# Shaping a nanobody against a TumE family protein

A tryptophan sits in a loop of the target, a TumE family protein from a bacterial toxin-antitoxin system, and all three binding loops (CDRs) of the starting nanobody reach it.

Target: MLILKLLSDADFIVSYEVHDYRQWDRGFYYNIRIVFIDSSMLIAREYIDEPQRDYSFHWQNSDNKLLKRWDNAPHYRELMTFPYHMHMESWVIESMVVSLEDVLTQIEGILKDKKS

Starting nanobody: QVQLVESGGGSVQAGGSLRLSCAASGSTVSNLIMGWFRQAPGKEREGVAALDAGARSKYYADSVKGRFTVSLDNAKNTVYLQMNSLKPEDTALYYCAAAYYFTDRPRDPEGYDYWGQGTQVTVSA

Computed backbone of the complex, before any changes:
Amino acid sequence: MLILKLLSDADFIVSYEVHDYRQWDRGFYYNIRIVFIDSSMLIAREYIDEPQRDYSFHWQNSDNKLLKRWDNAPHYRELMTFPYHMHMESWVIESMVVSLEDVLTQIEGILKDKKS
Amino acid sequence: QVQLVESGGGSVQAGGSLRLSCAASGSTVSNLIMGWFRQAPGKEREGVAALDAGARSKYYADSVKGRFTVSLDNAKNTVYLQMNSLKPEDTALYYCAAAYYFTDRPRDPEGYDYWGQGTQVTVSA
């Protein structure tokens, strides 16, 4: 799994835990928790069952407050009656797809900027 | 610290175009959520557009949709607001704003931590 190699090689990541990983002919699912050098955490979920792709990347600080979220499955959260569903209606996702690697690159950049 | 400097404001007649620039220093614009706000005399500051390059997401207020476009130039570390089909009601002081972290309401100034000085846009009938 190329994601685990990416996590192991990153110097801004302290640890990670694979909570779930499944693979089948048309796709995969993972749920990974990643802890960064500032004690913040990313909860990363991705589900692929071709052609469908859903992802949810939730970055929170050490007090469990949301720092940033990247996801494309707003209907899923409506069923959970979460107080954030209104915010998804404000932002429009352009035609580009966000990967876990993109998210980790952004988090690395933010962590380095705030240290400077 | 993140510092933001707006430019490109000026006077135009209705139907004209202007492009505002927001040059950032102290951070890379792709690591930021960038917002454009405006404030007319006697009015509250309102969000008109926003760009979260990392989340590949944009926001436009209904009053400017189809007329305004936000974009980014990584090489110049600059965010632009292209304003077309300008109307007298677009007259305002325009501000660039930035945050590292998520905001539920991209139009809400309280979600942004860094602010430019503003650039004046005046649209005459």

That tryptophan is the target's Trp91. Numbering is sequential along each chain, not an antibody scheme, and every mutation is in the nanobody. All structures and outcomes here are computed predictions, not measurements. Each trial is compared with the running best, initially the starting design.

## Ala50→Ile + Ala55→Ile + Arg56→Tyr

What does a more hydrophobic CDR2 do? Computed binding goes down. Ile55 gains contact with the target's Trp70 and Val98, but Tyr56, now against target Met96, loses arginine's salt bridge to Asp102 and backbone hydrogen bond to Glu94. The pose shifts, and although new hydrogen bonds form, nanobody Ile33, Asp52 and Ser57 leave Trp91, a plausible cost.

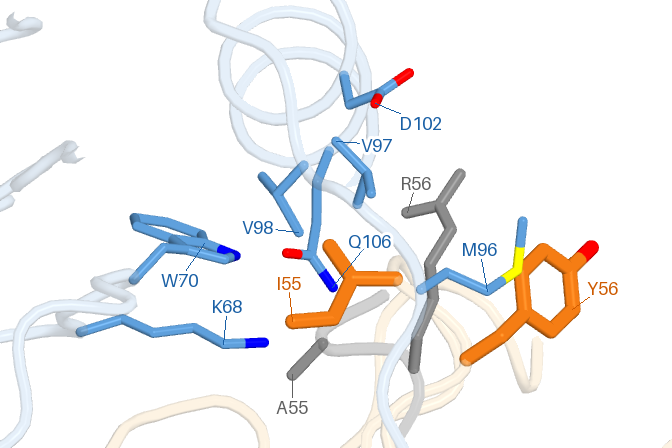
Arg56→Tyr and Ala55→Ile near target Trp70, Met96, Val98 and Asp102, with old side chains gray, new ones orange and target residues blue. In every panel, a dashed line is a polar contact in that particular model; the text counts only contacts that most of the models share.

## Gly54→Leu + Ser57→Gln + Arg105→Lys

How do two larger CDR2 residues fare alongside a conservative CDR3 swap? Computed binding drops sharply, and no reliable pose emerges. Nanobody Gly54 lies near the target's Trp70 and Gln106, and Ser57 rests on Trp91, so longer side chains may crowd the site. Arg105 only grazes the target.

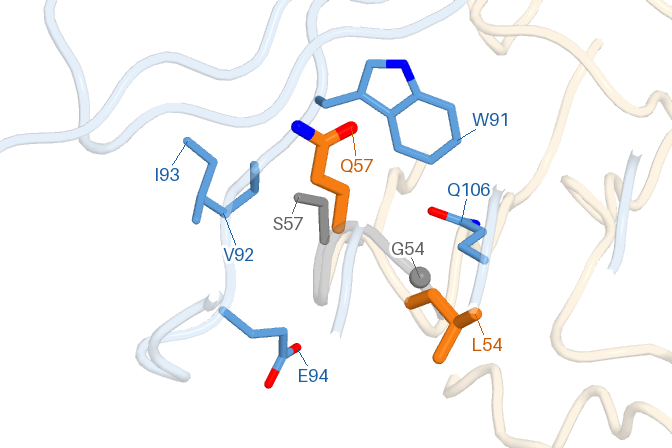
Ser57→Gln and Gly54→Leu with target Trp91, Glu94 and Gln106.

## Asp52→Glu + Arg56→Phe + Phe102→Tyr

Can an acid lengthen while two positions take new rings? Computed binding falls, leaving the placement uncertain. Nanobody Asp52 pairs with target Lys68 while touching Trp91, a geometry glutamate may not reproduce. Arg56's salt bridge is also forfeited, so the cause stays open.

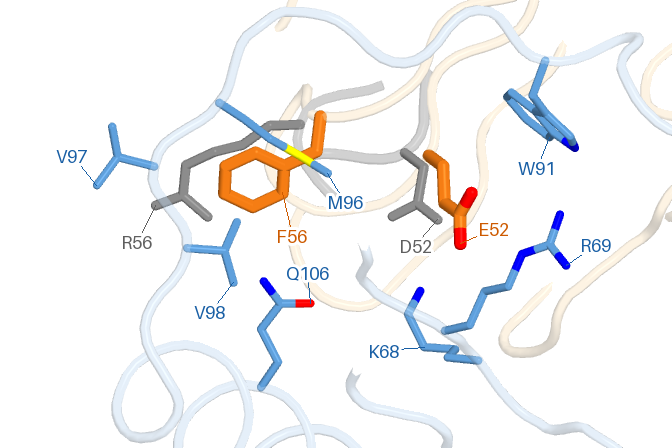
Arg56→Phe and Asp52→Glu with target Lys68, Trp91 and Val98.

## Ile33→Pro + Ala55→Phe + Arg56→Gly

What if proline enters CDR1 and bulk moves within CDR2? The result is a large fall in computed binding, without a dependable pose. Proline may distort the backbone where nanobody Ile33 meets Trp91, and glycine has no side chain to replace Arg56's against target Val98.

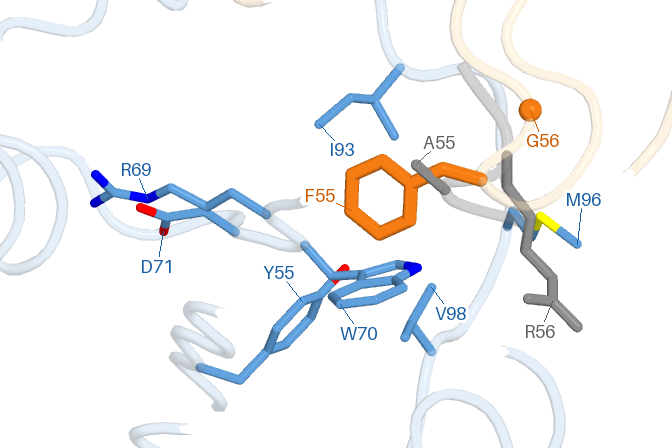
Arg56→Gly and Ala55→Phe with target Trp70, Ile93 and Val98.

## Arg56→Trp + Tyr101→Asn + Arg105→Asp

Is a ring added in CDR2 worth one removed from CDR3? Computed binding goes down. Nanobody Trp56 lies against the target's Trp70, Met96 and Val98. However, Asn101 scarcely reaches the target, whereas tyrosine covers its Trp59, Leu67 and Lys114, and neighbouring Tyr100 loses target Ile110. That lost packing may outweigh the gains.

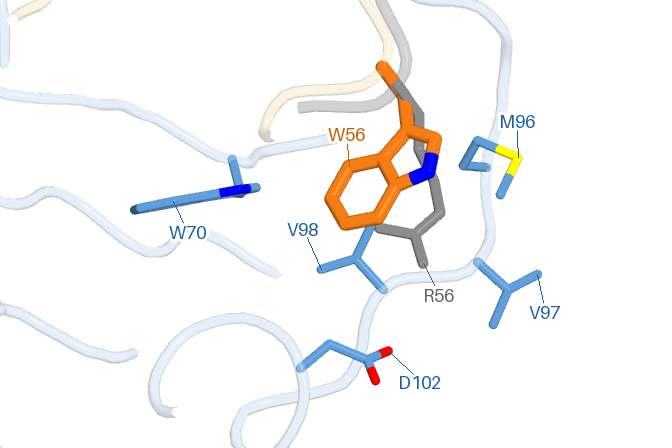
Arg56→Trp with target Trp70, Met96, Val98 and Asp102.

## Tyr101→Asp + Phe102→Tyr + Thr103→Val

What comes of rewriting three consecutive CDR3 residues? Computed binding falls steeply, and the model cannot settle on a pose. Aspartate puts a charge where nanobody Tyr101 covers the greasy target residues Trp59 and Leu67. That is a likely problem, though the other mutations could disturb backbone hydrogen bonds to Leu67 and Trp91.

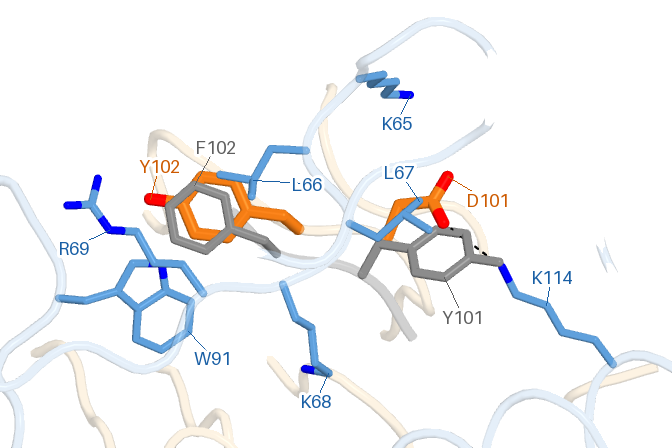
Phe102→Tyr and Tyr101→Asp with target Leu66, Leu67, Lys68 and Lys114.

## Arg56→Ser + Tyr100→Asn + Tyr101→Arg

Can polar residues stand in for both CDR3 tyrosines? Computed binding is far lower, with no trustworthy placement. Nanobody Tyr100 lies along the target's helix at Ile110, Asp113 and Lys114. Removing it with Tyr101 probably strips away a broad packing surface, while Ser56 gives up a salt bridge.

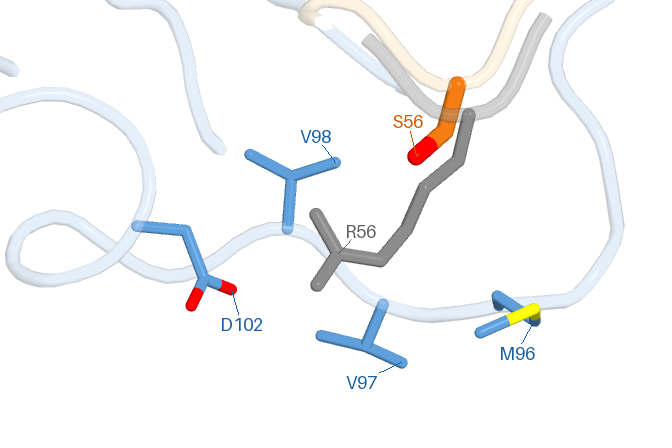
Arg56→Ser with target Met96, Val98 and Asp102.

## Ala55→Lys + Arg56→Asn + Tyr100→Pro

What happens when CDR2's positive charge moves one position and CDR3 takes a proline? Computed binding plunges and the pose is unresolved. Lys55 could bring like charge near target Lys68, and proline offers little of tyrosine's surface for the helix, but neither effect is isolated.

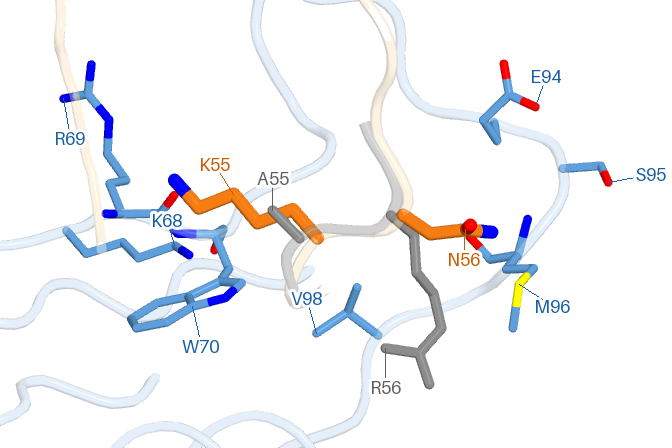
Arg56→Asn and Ala55→Lys with target Lys68, Trp70 and Val98, the variant superimposed on the earlier design's pose.

## Ser27→Ala + Arg56→Tyr + Phe102→Met

How does one mutation in each CDR play out? Computed binding goes up, and all three join the running best. Nanobody Tyr56 keeps the backbone hydrogen bond to target Glu94 and rests on Ser95 and Val98, so the Asp102 salt bridge looks dispensable. The same tyrosine sits differently in the first trial, suggesting that its companions matter.

Met102 preserves the backbone hydrogen bond to target Leu67. Ala27 loses its hydrogen bond to target Asp113, but nanobody Thr28 supplies one.

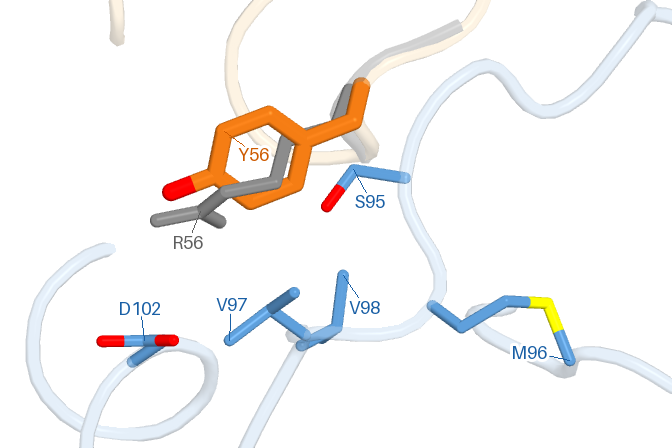
Arg56→Tyr with target Ser95, Val98 and Asp102.

## Ile33→Arg + Tyr59→Phe + Met102→Gly

What follows from adding a charge, dropping a hydroxyl and deleting a side chain? Computed binding rises again, and this set is carried forward. Nanobody Arg33 still lies against Trp91, as arginine readily does with aromatic rings. Phe59 keeps Trp91 and adds target Glu89. Gly102 loses side-chain packing but retains the Leu67 hydrogen bond, suggesting that the backbone matters most there.

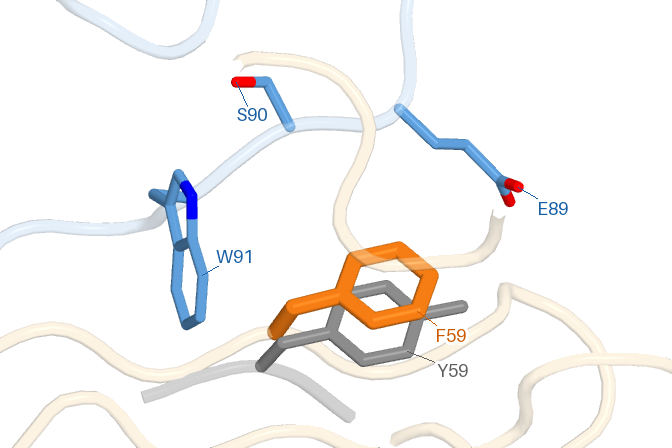
Tyr59→Phe with target Glu89, Ser90 and Trp91.

## Leu51→Ile + Ala53→Pro + Arg107→Ser

Do two hydrophobic swaps and one less arginine make a difference? Computed binding goes up, making this the running best. The contacts do not explain it: nanobody Ile51 only brushes Trp91, Pro53 has no stable partner, and Ser107 gives up a salt bridge to target Glu89. Proline might stiffen CDR2, but that is conjecture.

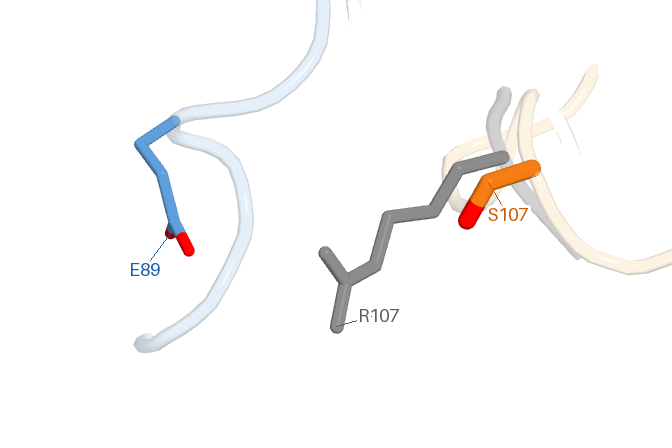
Arg107→Ser with target Glu89.

## Ala55→His + Phe59→Ile + Tyr101→Trp

Can the rings be redistributed across CDR2 and CDR3? Computed binding goes far down, and no convincing pose remains. Isoleucine lacks the flat face that nanobody Phe59 presents to target Ser90 and Trp91. Histidine at 55 and tryptophan at 101 may each be too large for their places.

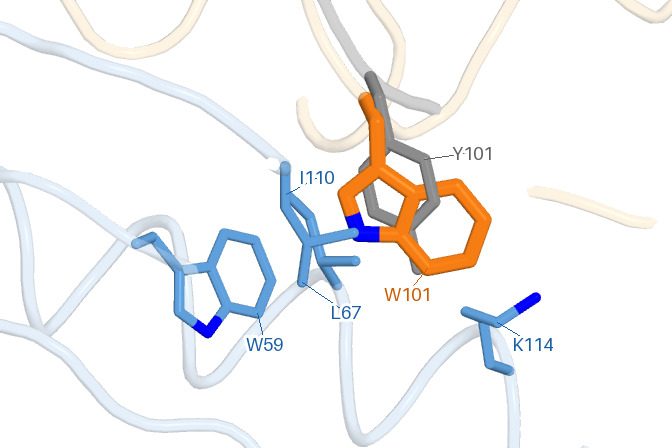
Tyr101→Trp with target Trp59, Leu67, Ile110 and Lys114.

## Thr28→Lys + Asn31→Ser + Tyr101→Trp

How does that tryptophan fare with CDR1 mutations instead? Again computed binding drops heavily, with the placement in doubt. Nanobody Asn31 hydrogen-bonds to the target's Gly109 backbone and Asp113, which shorter serine may not span. Trp101 is common to this trial and the previous one, making it suspect, though it is never tested alone.

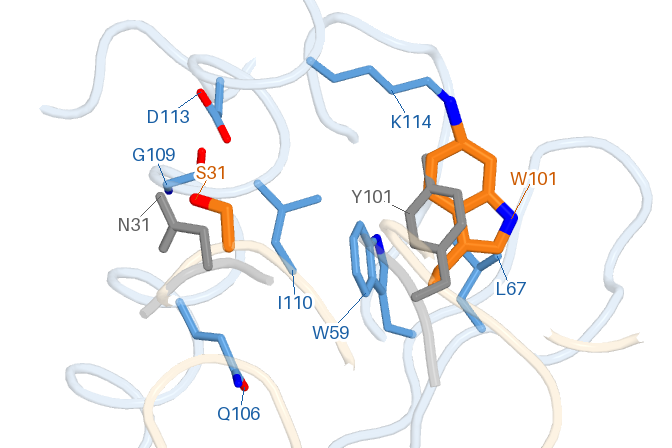
Asn31→Ser and Tyr101→Trp with target Trp59, Leu67, Gly109 and Asp113.

## Ala50→Val + Ser57→Pro + Phe59→Leu

What do three aliphatic replacements do in CDR2? Computed binding declines. All three original residues touch Trp91, whereas their replacements meet the target's Met86, Met88 and Met96 in a different pose. These methionines appear to be a poorer anchor than the tryptophan.

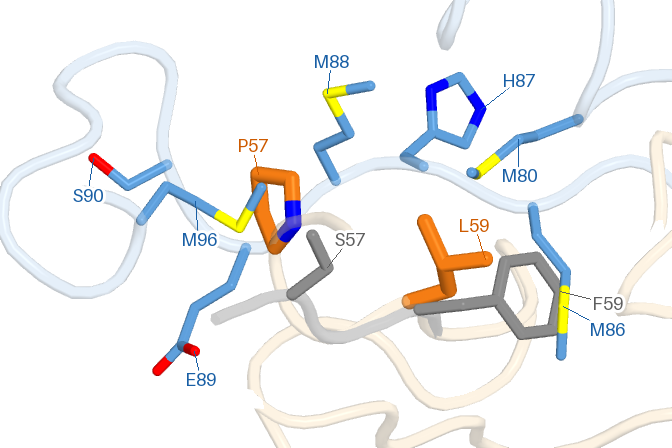
Ser57→Pro and Phe59→Leu with target Met86, Met88 and Met96, the earlier nanobody superimposed on the variant's pose.

## Thr28→Arg + Gly102→Val + Asp104→Asn

Does a branched residue in CDR3, with two charge changes, alter the picture? Computed binding goes down. Nanobody Arg28 and Val102 keep their backbone hydrogen bonds, and valine adds contact with target Lys68 and Trp91. Yet Asn104 slips off target Met88, and nanobody Thr103 loses its hydrogen bond to Trp91, perhaps because the loop is nudged aside.

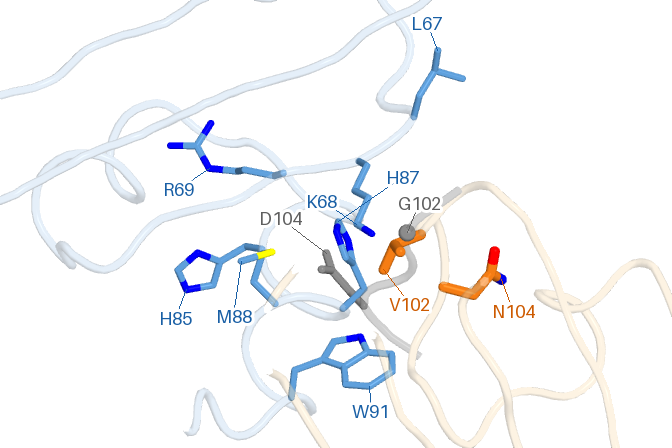
Gly102→Val and Asp104→Asn with target Lys68, His87, Met88 and Trp91.

## The overall best

The best design carries Ser27→Ala + Ile33→Arg + Leu51→Ile + Ala53→Pro + Arg56→Tyr + Tyr59→Phe + Phe102→Gly + Arg107→Ser. Its computed binding is far above that of the start, and its interface is predicted with confidence.

Final nanobody: QVQLVESGGGSVQAGGSLRLSCAASGATVSNLRMGWFRQAPGKEREGVAAIDPGAYSKFYADSVKGRFTVSLDNAKNTVYLQMNSLKPEDTALYYCAAAYYGTDRPSDPEGYDYWGQGTQVTVSA

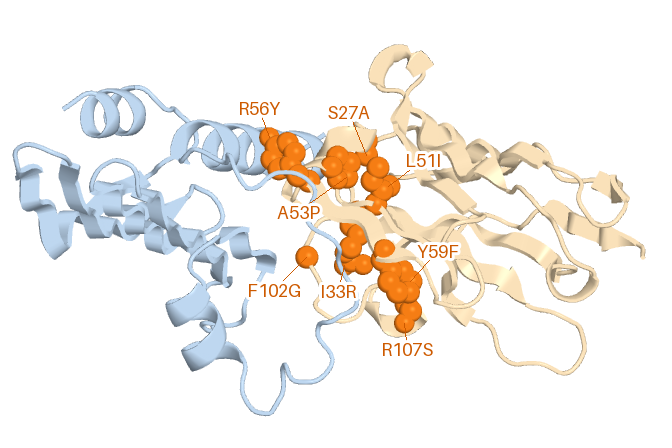
The final complex, with the target pale blue, the nanobody pale orange and side chains that differ from the start as orange spheres.

## What this target wants

The predictions favor surrounding the target's Trp91, here with nanobody Arg33, Ala50, Asp52, Ser57, Phe59 and Pro106. They favor tyrosines at nanobody positions 100 and 101, the first along the target's helix and the second over its Trp59 and Leu67.

Backbone hydrogen bonds run from nanobody positions 56, 58 and 102 to target Glu94, Val92 and Leu67. Tyrosine suits 56, and glycine suffices at 102. Nanobody Asn31 holds the helix, while Asp52 and Lys58 pair with target Lys68 and Glu94. Salt bridges to target Asp102 and Glu89 appear optional.

The predictions argue against enlarging nanobody Gly54 or Ala55, replacing either CDR3 tyrosine, or trading Trp91 contacts for hydrophobic ones elsewhere. Because mutations always come in groups, each positional preference remains an inference.